Student: The target is a bacterial 2-amino-4-hydroxy-6-hydroxymethyldihydropteridine pyrophosphokinase: MNAFDSQNRVICYLGLGSNLGNRSRYLTKAIKILGNNSNIWIQKKSSVIETKPYGYTNQPDFLNCVIEISTTLPAEELLHFCLQTENSLGRKRKEKWGARTIDIDILFYGKEVINSQSLTIPHADLPNREFVLRSLREISPEFVHPVLNKNMKTLWEQLISKMKKEKA

The starting binder is a nanobody, numbered sequentially along its chain: EVQLVESGGGLVQPGRSLTLSCAASGFTISGYDVGWYRQAPGKQRELVAAIYKIETYYADSVKGRFTISRDNAKNSIYLQMNSLRPEDTALYYCAAGPSASLGGESYWGQGTQVTVSS

Structure prediction before any mutation:
């Protein structure tokens, strides 16, 4: 029988993004490193989406995806492992707003609501990010946002409806 | 309305200190990466300091003299500037933006002028 207890596992969603170097390879490497941790199991991967950068300066377009994992790591330890993974793939801090090899964010940690200096989960702006909701809808449409009490399909539909009204 | 509003700039003598503040409204900075940029006349905008999740960044030219901080409860970002030099003269902007995984708009303030001269 396995050495781990499924009752200790938490379903999490991680957002991944890259706009420096071989973007697809960085996404693949990040997922491989995450899945090689004995306390992390990759469950689902969304399609990869290309998105336009906003903000300061000329920078390349991003490739983005969302993954579902299960983990026995507490949220803060998962954060530290995500940061270690970013660093091992050559993330350069002085490239804030610019090109990055990889960013890995915890979008959800089970149904927990965390608001600390290091972690804001779920991110308050997530319901406004069409490509993030699109990816979450793809892999887990019935997952319920723990604050808004709406599933990913509903959140995505509401955002699309809002965007159509604003364009009209 | 989304806004970042800087304050605390001014004219100071070399060696003195200033604290810049940046108040956010219309959105919550919690969960955003935050930073301070500066732009001297005729120069490109440069990143001075930033907070990426639990990590901080400082440009080499300010390391040891400047300290960035944030107060999520007050929806504010700060830059403590010590031992100011004439080379620190610039328009200072605060900025907030999501990581690459969340995409979307980065928000910028209008800037506050810091002038260091005798």
């Amino acid at each position: 029988m396995n050495a781990f207890d499924s009752q200790n596992r938490v379903i999490c969603y991680l957002g991944l993004g890259s706009n420096l170097g071989n973007r697809s390879r960085y996404l693949t490497k990040a997922i491989k490193i995450l899945g090689n941790n004995s306390n992390i199991w990759i469950q689902k991967k969304s399609s990869v989406i290309e998105t336009k950068p906003y903000g300061y300066t000329n920078q390349p377009d991003f490739l983005n995806c969302v993954i579902e994992i299960s983990t026995t790591l507490p949220a803060e330890e998962l954060l530290h492992f995500c940061l270690q993974t970013e660093n091992s793939l050559g993330r350069k801090r002085k490239e804030k707003w610019g090109a990055r090899t990889i960013d890995i964010d915890i979008l959800f940690y089970g149904k927990e609501v965390i608001n600390s200096q290091s972690l804001t989960i779920p991110h308050a702006d997530l319901p406004n990010r069409e490509f993030v909701l699109r990816s979450l809808r793809e892999i887990s449409p019935e997952f319920v946002h723990p604050v808004l009490n709406k599933n990913m399909k509903t959140l995505w539909e509401q955002l699309i409806s809002k965007m159509k009204k604003e364009k009209a | 309305e989304v806004q970042l509003v800087e304050s605390g700039g001014g004219l100071v003598q070399p060696g003195r200190s200033l604290t810049l503040s940046c108040a956010a409204s219309g959105f919550t900075i919690s969960g955003y990466d935050v930073g301070w940029y500066r732009q001297a006349p005729g120069k490109q905008r440069e990143l001075v300091a930033a907070i990426y999740k639990i990590e901080t960044y400082y440009a080499d030219s300010v390391k040891g003299r400047f300290t960035i901080s944030r107060d999520n409860a007050k929806n504010s970002i700060y830059l403590q500037m010590n031992s100011l030099r004439p080379e620190d003269t610039a328009l200072y902007y605060c900025a907030a933006g999501p990581s690459a995984s969340l995409g979307g708009e980065s928000y910028w303030g209008q800037g506050t002028q810091v002038t260091v001269s005798s």

How does it sit on the target?

Tutor: CDR3 reaches toward the target's strands, with binder residues 99 to 102 around target D103, D105 and L107. In CDR2, K53 forms salt bridges with target E86 and D105, while CDR1 lies along the target loop carrying T120, H123 and D125. These structures and all the outcomes come from a model's assessment of each predicted interface, not from measurements.

Student: What does Y32R+D33E do in the binder's CDR1?

Tutor: Predicted binding is improved, and both edits are kept. Binder Y32 hydrogen-bonds to target D125, whereas arginine forms a salt bridge with it, despite sitting near the positive target R129. Binder D33 hardly reaches the target, but the longer glutamate pairs with target R93 and rests against W97. Either new charge pair may help.

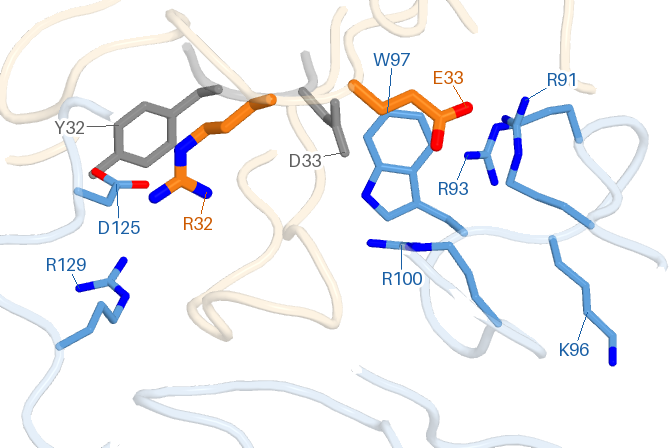
Y32R+D33E near target R93, W97, D125 and R129, with old side chains gray, new ones orange and target residues blue. Throughout, dashed lines are the polar contacts of just the one model drawn; a bond that most other predictions lack is treated as absent in the text.

Student: And adding G31S+S101A?

Tutor: The modelled interaction gets stronger, making this the best design so far. Binder S31 lies against target H123, which glycine only grazes. A101 has no hydroxyl, but bonds to target D105 through its backbone and also touches H123. Closer packing around that histidine may contribute, as may new backbone bonds from binder G104 and S106 to target Y54.

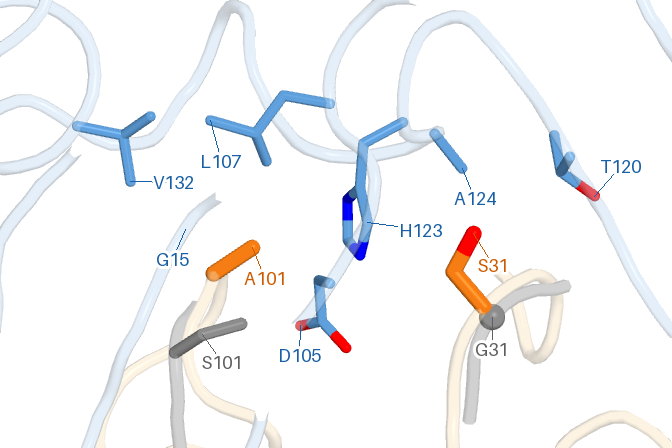
G31S+S101A with target G15, D105, T120 and H123.

Student: What about Y57D+E105P?

Tutor: Predicted binding is greatly reduced. Binder D57 gains a salt bridge with target R93, but P105 loses glutamate's bridge to target R129, and neighbouring binder G104 loses its bonds to target Y54 and Q59. Those losses may outweigh the gain.

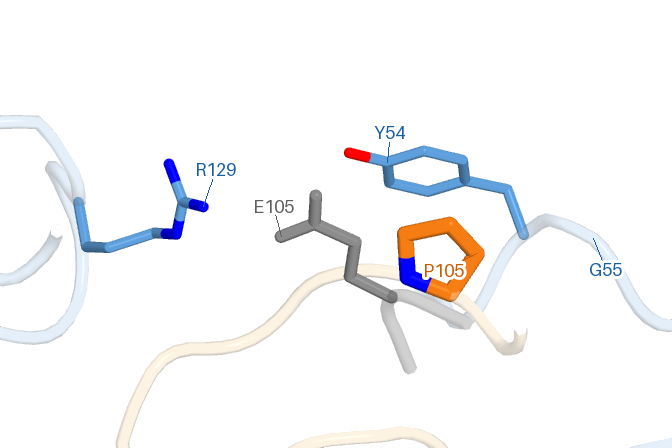
E105P beside target Y54, G55 and R129.

Student: How does E33D+A101S fare?

Tutor: It weakens the modelled interaction. Binder E33 pairs with target R100 in the best design so far, and aspartate does too. Serine still bonds to target D105, but gives up alanine's contact with H123. Elsewhere, binder Y52 loses its contacts with target L83 and E86, so the cost may be partly indirect.

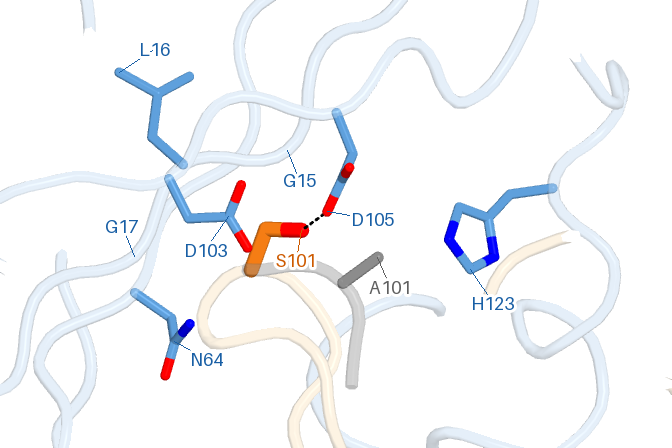
A101S among target G15, L16, D105 and H123.

Student: What happens with T28S+Y57D+E105P?

Tutor: Predicted binding is reduced. Binder S28 loses threonine's hydrogen bond to target D125, D57 only brushes target R93, and proline again cannot pair with target R129. The contacts don't explain why the drop is smaller than with Y57D+E105P alone.

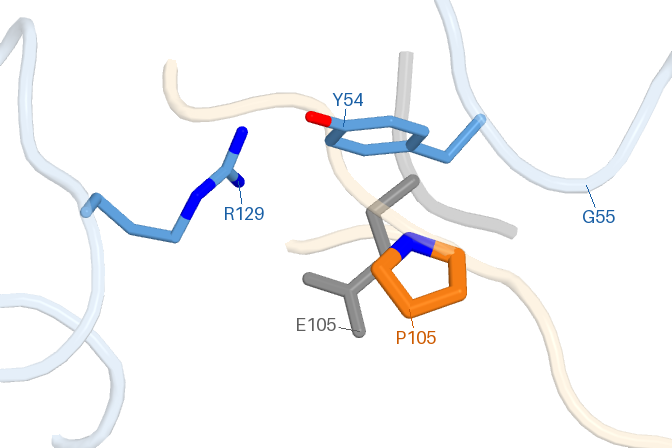
E105P with target Y54, G55 and R129.

Student: And G103L+Y107H in CDR3?

Tutor: The modelled interaction gets much weaker. Leucine presses against target T51, F62 and F131, which glycine scarcely meets, while histidine loses tyrosine's contact with target G55. Binder P98 also leaves target F62, so the added bulk may displace existing packing.

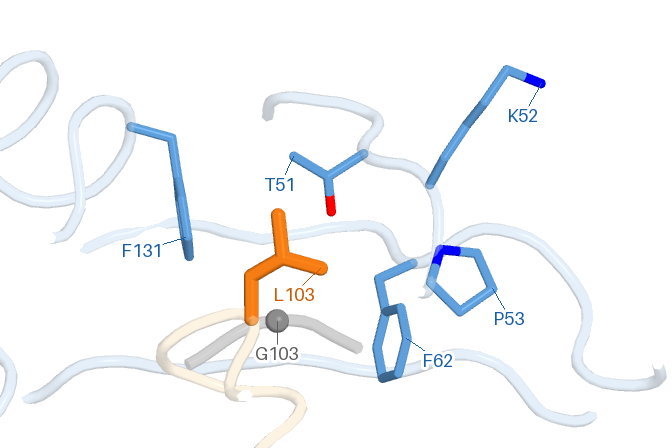
G103L near target T51, F62 and F131.

Student: What comes of A101Y+G104V?

Tutor: There is a large reduction in predicted binding. Tyrosine reaches target L107 and V132, but its backbone bonds to target N64 instead of D105. Valine touches target Y54, yet loses glycine's backbone bonds to Y54 and Q59. Glycine allows backbone shapes that valine resists, which may matter in this loop.

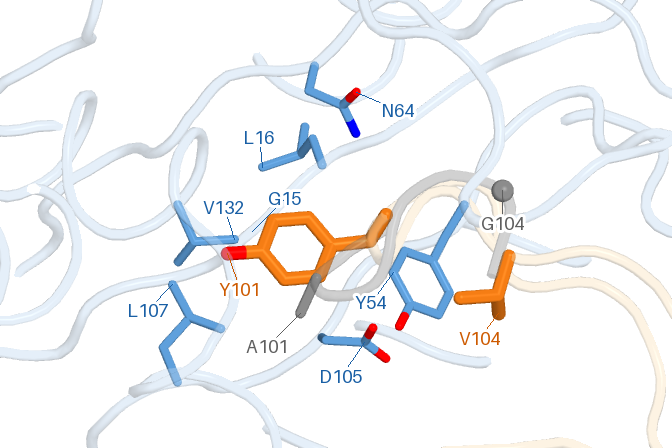
A101Y+G104V among target Y54, N64, D105, L107 and V132.

Student: How about L102F+S106A?

Tutor: The modelled interaction is weaker. Phenylalanine meets the same target residues as leucine: H123, D125 and R129. Alanine loses serine's hydrogen bond to target Q59 and its backbone pairing with target Y54 and Y56, a plausible source of the cost.

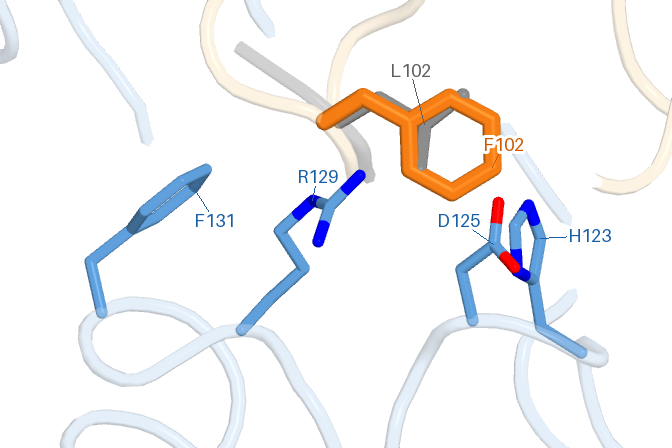
L102F beside target H123, D125 and R129.

Student: What does S31D+A101S give?

Tutor: It reduces predicted binding. Binder D31 still touches target H123, whereas S101 does not. Binder R32 also loses its salt bridge to target D125, perhaps because the new negative charge next door disturbs that pairing.

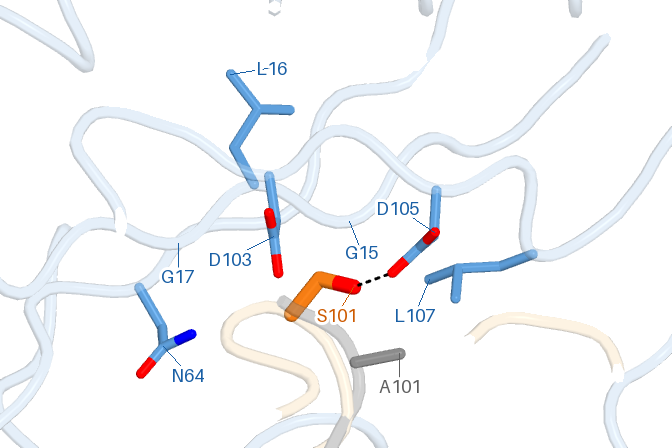
A101S near target G15, D103 and D105.

Student: And S31N+E33D?

Tutor: The modelled interaction weakens. Asparagine adds hydrogen bonds to the target backbone at T120 and A124, and aspartate pairs with target R91 as well as R100. However, binder Y52 again parts from target L83 and E86, which may cost more than CDR1 gains.

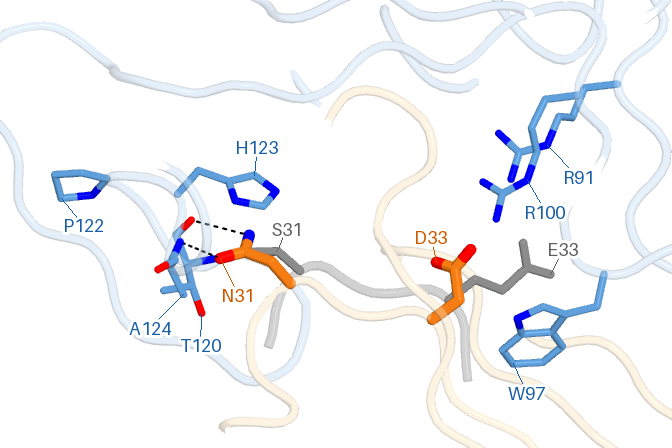
S31N+E33D with target R91, R100, T120 and A124.

Student: What about Y52R+E55S in CDR2?

Tutor: Predicted binding falls sharply. Arginine turns tyrosine's hydrogen bonds with target E86 and D103 into salt bridges, but loses the ring's packing against target L83 and sits near the positive target R100. Serine gives up glutamate's links to target N87 and R91. This patch mixes charges with a nonpolar side chain, so matching its acids alone may not be enough.

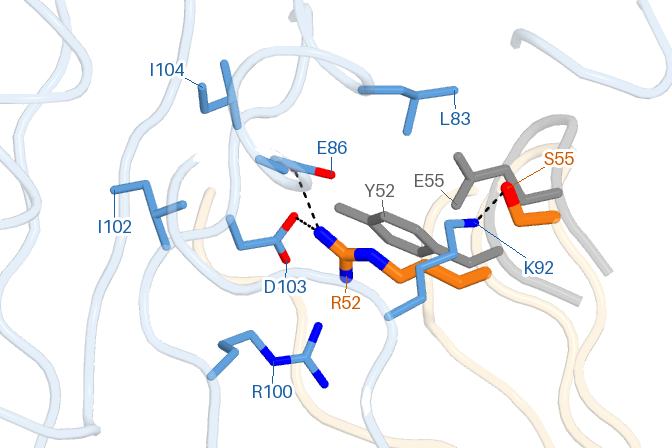
Y52R+E55S near target L83, E86, R100 and D103.

Student: How does S99G+A101S turn out?

Tutor: The modelled interaction gets weaker. Binder S101 bonds to target G15, N64 and D105, but G99 loses serine's bond to D105, and binder P98 loses contacts with target F62 and R100. Glycine may leave this stretch too loose.

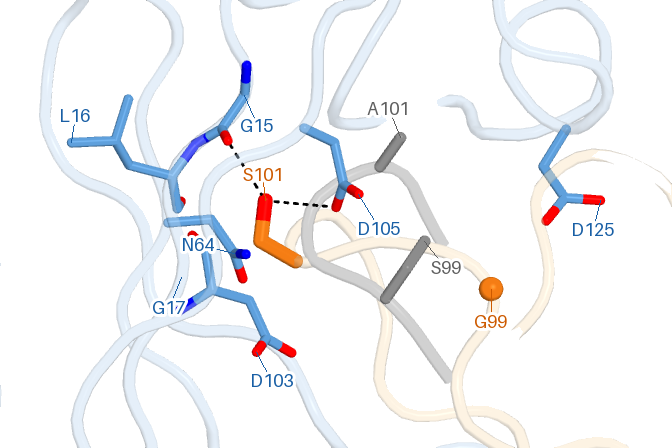
S99G+A101S near target G15, N64 and D105, with the old binder laid onto the new pose.

Student: And A100N+L102N?

Tutor: Predicted binding is much reduced. Binder A100 nestles against target L16 and D103, with backbone bonds to N64 and D105, while asparagine only skims that area. N102 keeps target R129 but loses H123 and D125. Polar amides seem poor substitutes for this close packing.

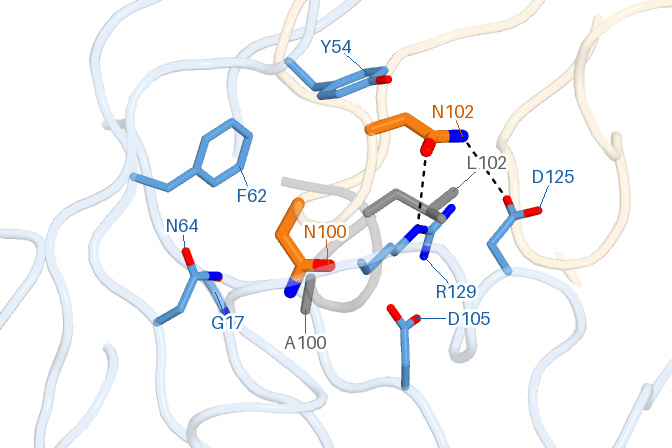
A100N+L102N among target N64, D105, D125 and R129.

Student: What follows from S30T+E33D+S106W?

Tutor: A weaker modelled interaction. Threonine hydrogen-bonds to target T120, and tryptophan spreads over target G55, Y56 and W97, though it loses serine's bonds to Y56 and Q59. Aspartate keeps target R100 but leaves W97. Binder Y52 loses packing against target L83 and E86 here too, possibly offsetting the added surface.

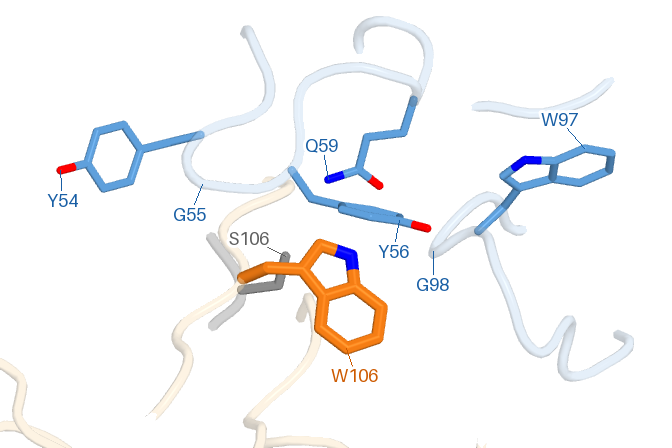
S106W beside target Y54, Y56, Q59 and W97.

Student: What does G97I+L102M+E105P do?

Tutor: Predicted binding is improved, and these edits are kept. Methionine retains leucine's contacts, reaches target V132 and adds a backbone bond to target R129. Its flexible, nonpolar chain may fit better than phenylalanine's ring or asparagine's amide. Binder I97, like glycine, makes little contact, and P105 stays against target Y54 without the salt bridge to R129. No single edit can take the credit, but proline is evidently tolerated in this company.

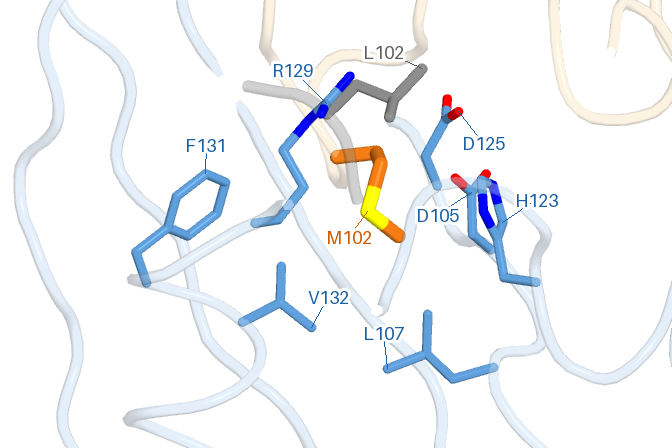
L102M with target H123, D125, R129 and V132.

Student: Which design is best overall?

Tutor: That one, carrying G31S+Y32R+D33E+G97I+S101A+L102M+E105P. Its predicted binding is greatly improved over the start, and its interface is modelled with confidence. Its sequence is: EVQLVESGGGLVQPGRSLTLSCAASGFTISSREVGWYRQAPGKQRELVAAIYKIETYYADSVKGRFTISRDNAKNSIYLQMNSLRPEDTALYYCAAIPSAAMGGPSYWGQGTQVTVSS

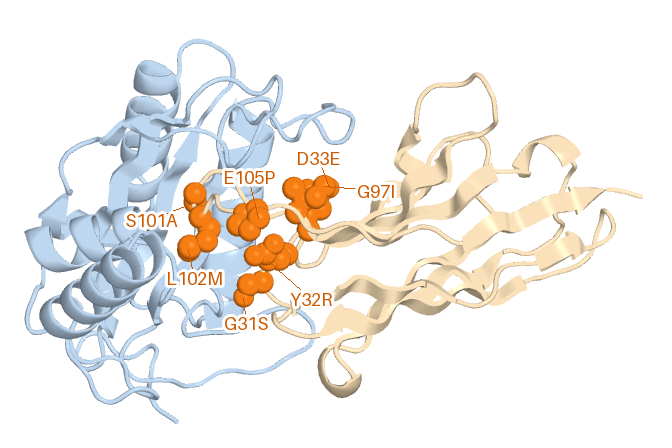
The whole final complex, with the target pale blue, the binder pale orange and side chains that differ from the start as orange spheres.

Student: So what does this target want from a binder?

Tutor: The predictions favor small CDR3 residues, S99, A100 and A101, against the target strands around N64, D103 and D105, followed by a flexible, nonpolar M102 reaching target V132. In CDR2, they favor aromatic Y52 and positive K53 at target L83 and E86, although K53 is never varied. In CDR1, they favor a small S31 at target H123, positive R32 at target D125, and the long acidic E33 at target R91 and R100.

Since edits always come in groups, the cautions are inferences. The predictions disfavor bulk at binder positions 101, 103 and 104, asparagine at 100 and 102, and a return to D33 or S101. They also argue against gaining new contacts at the expense of CDR3's backbone hydrogen bonds or binder Y52's packing.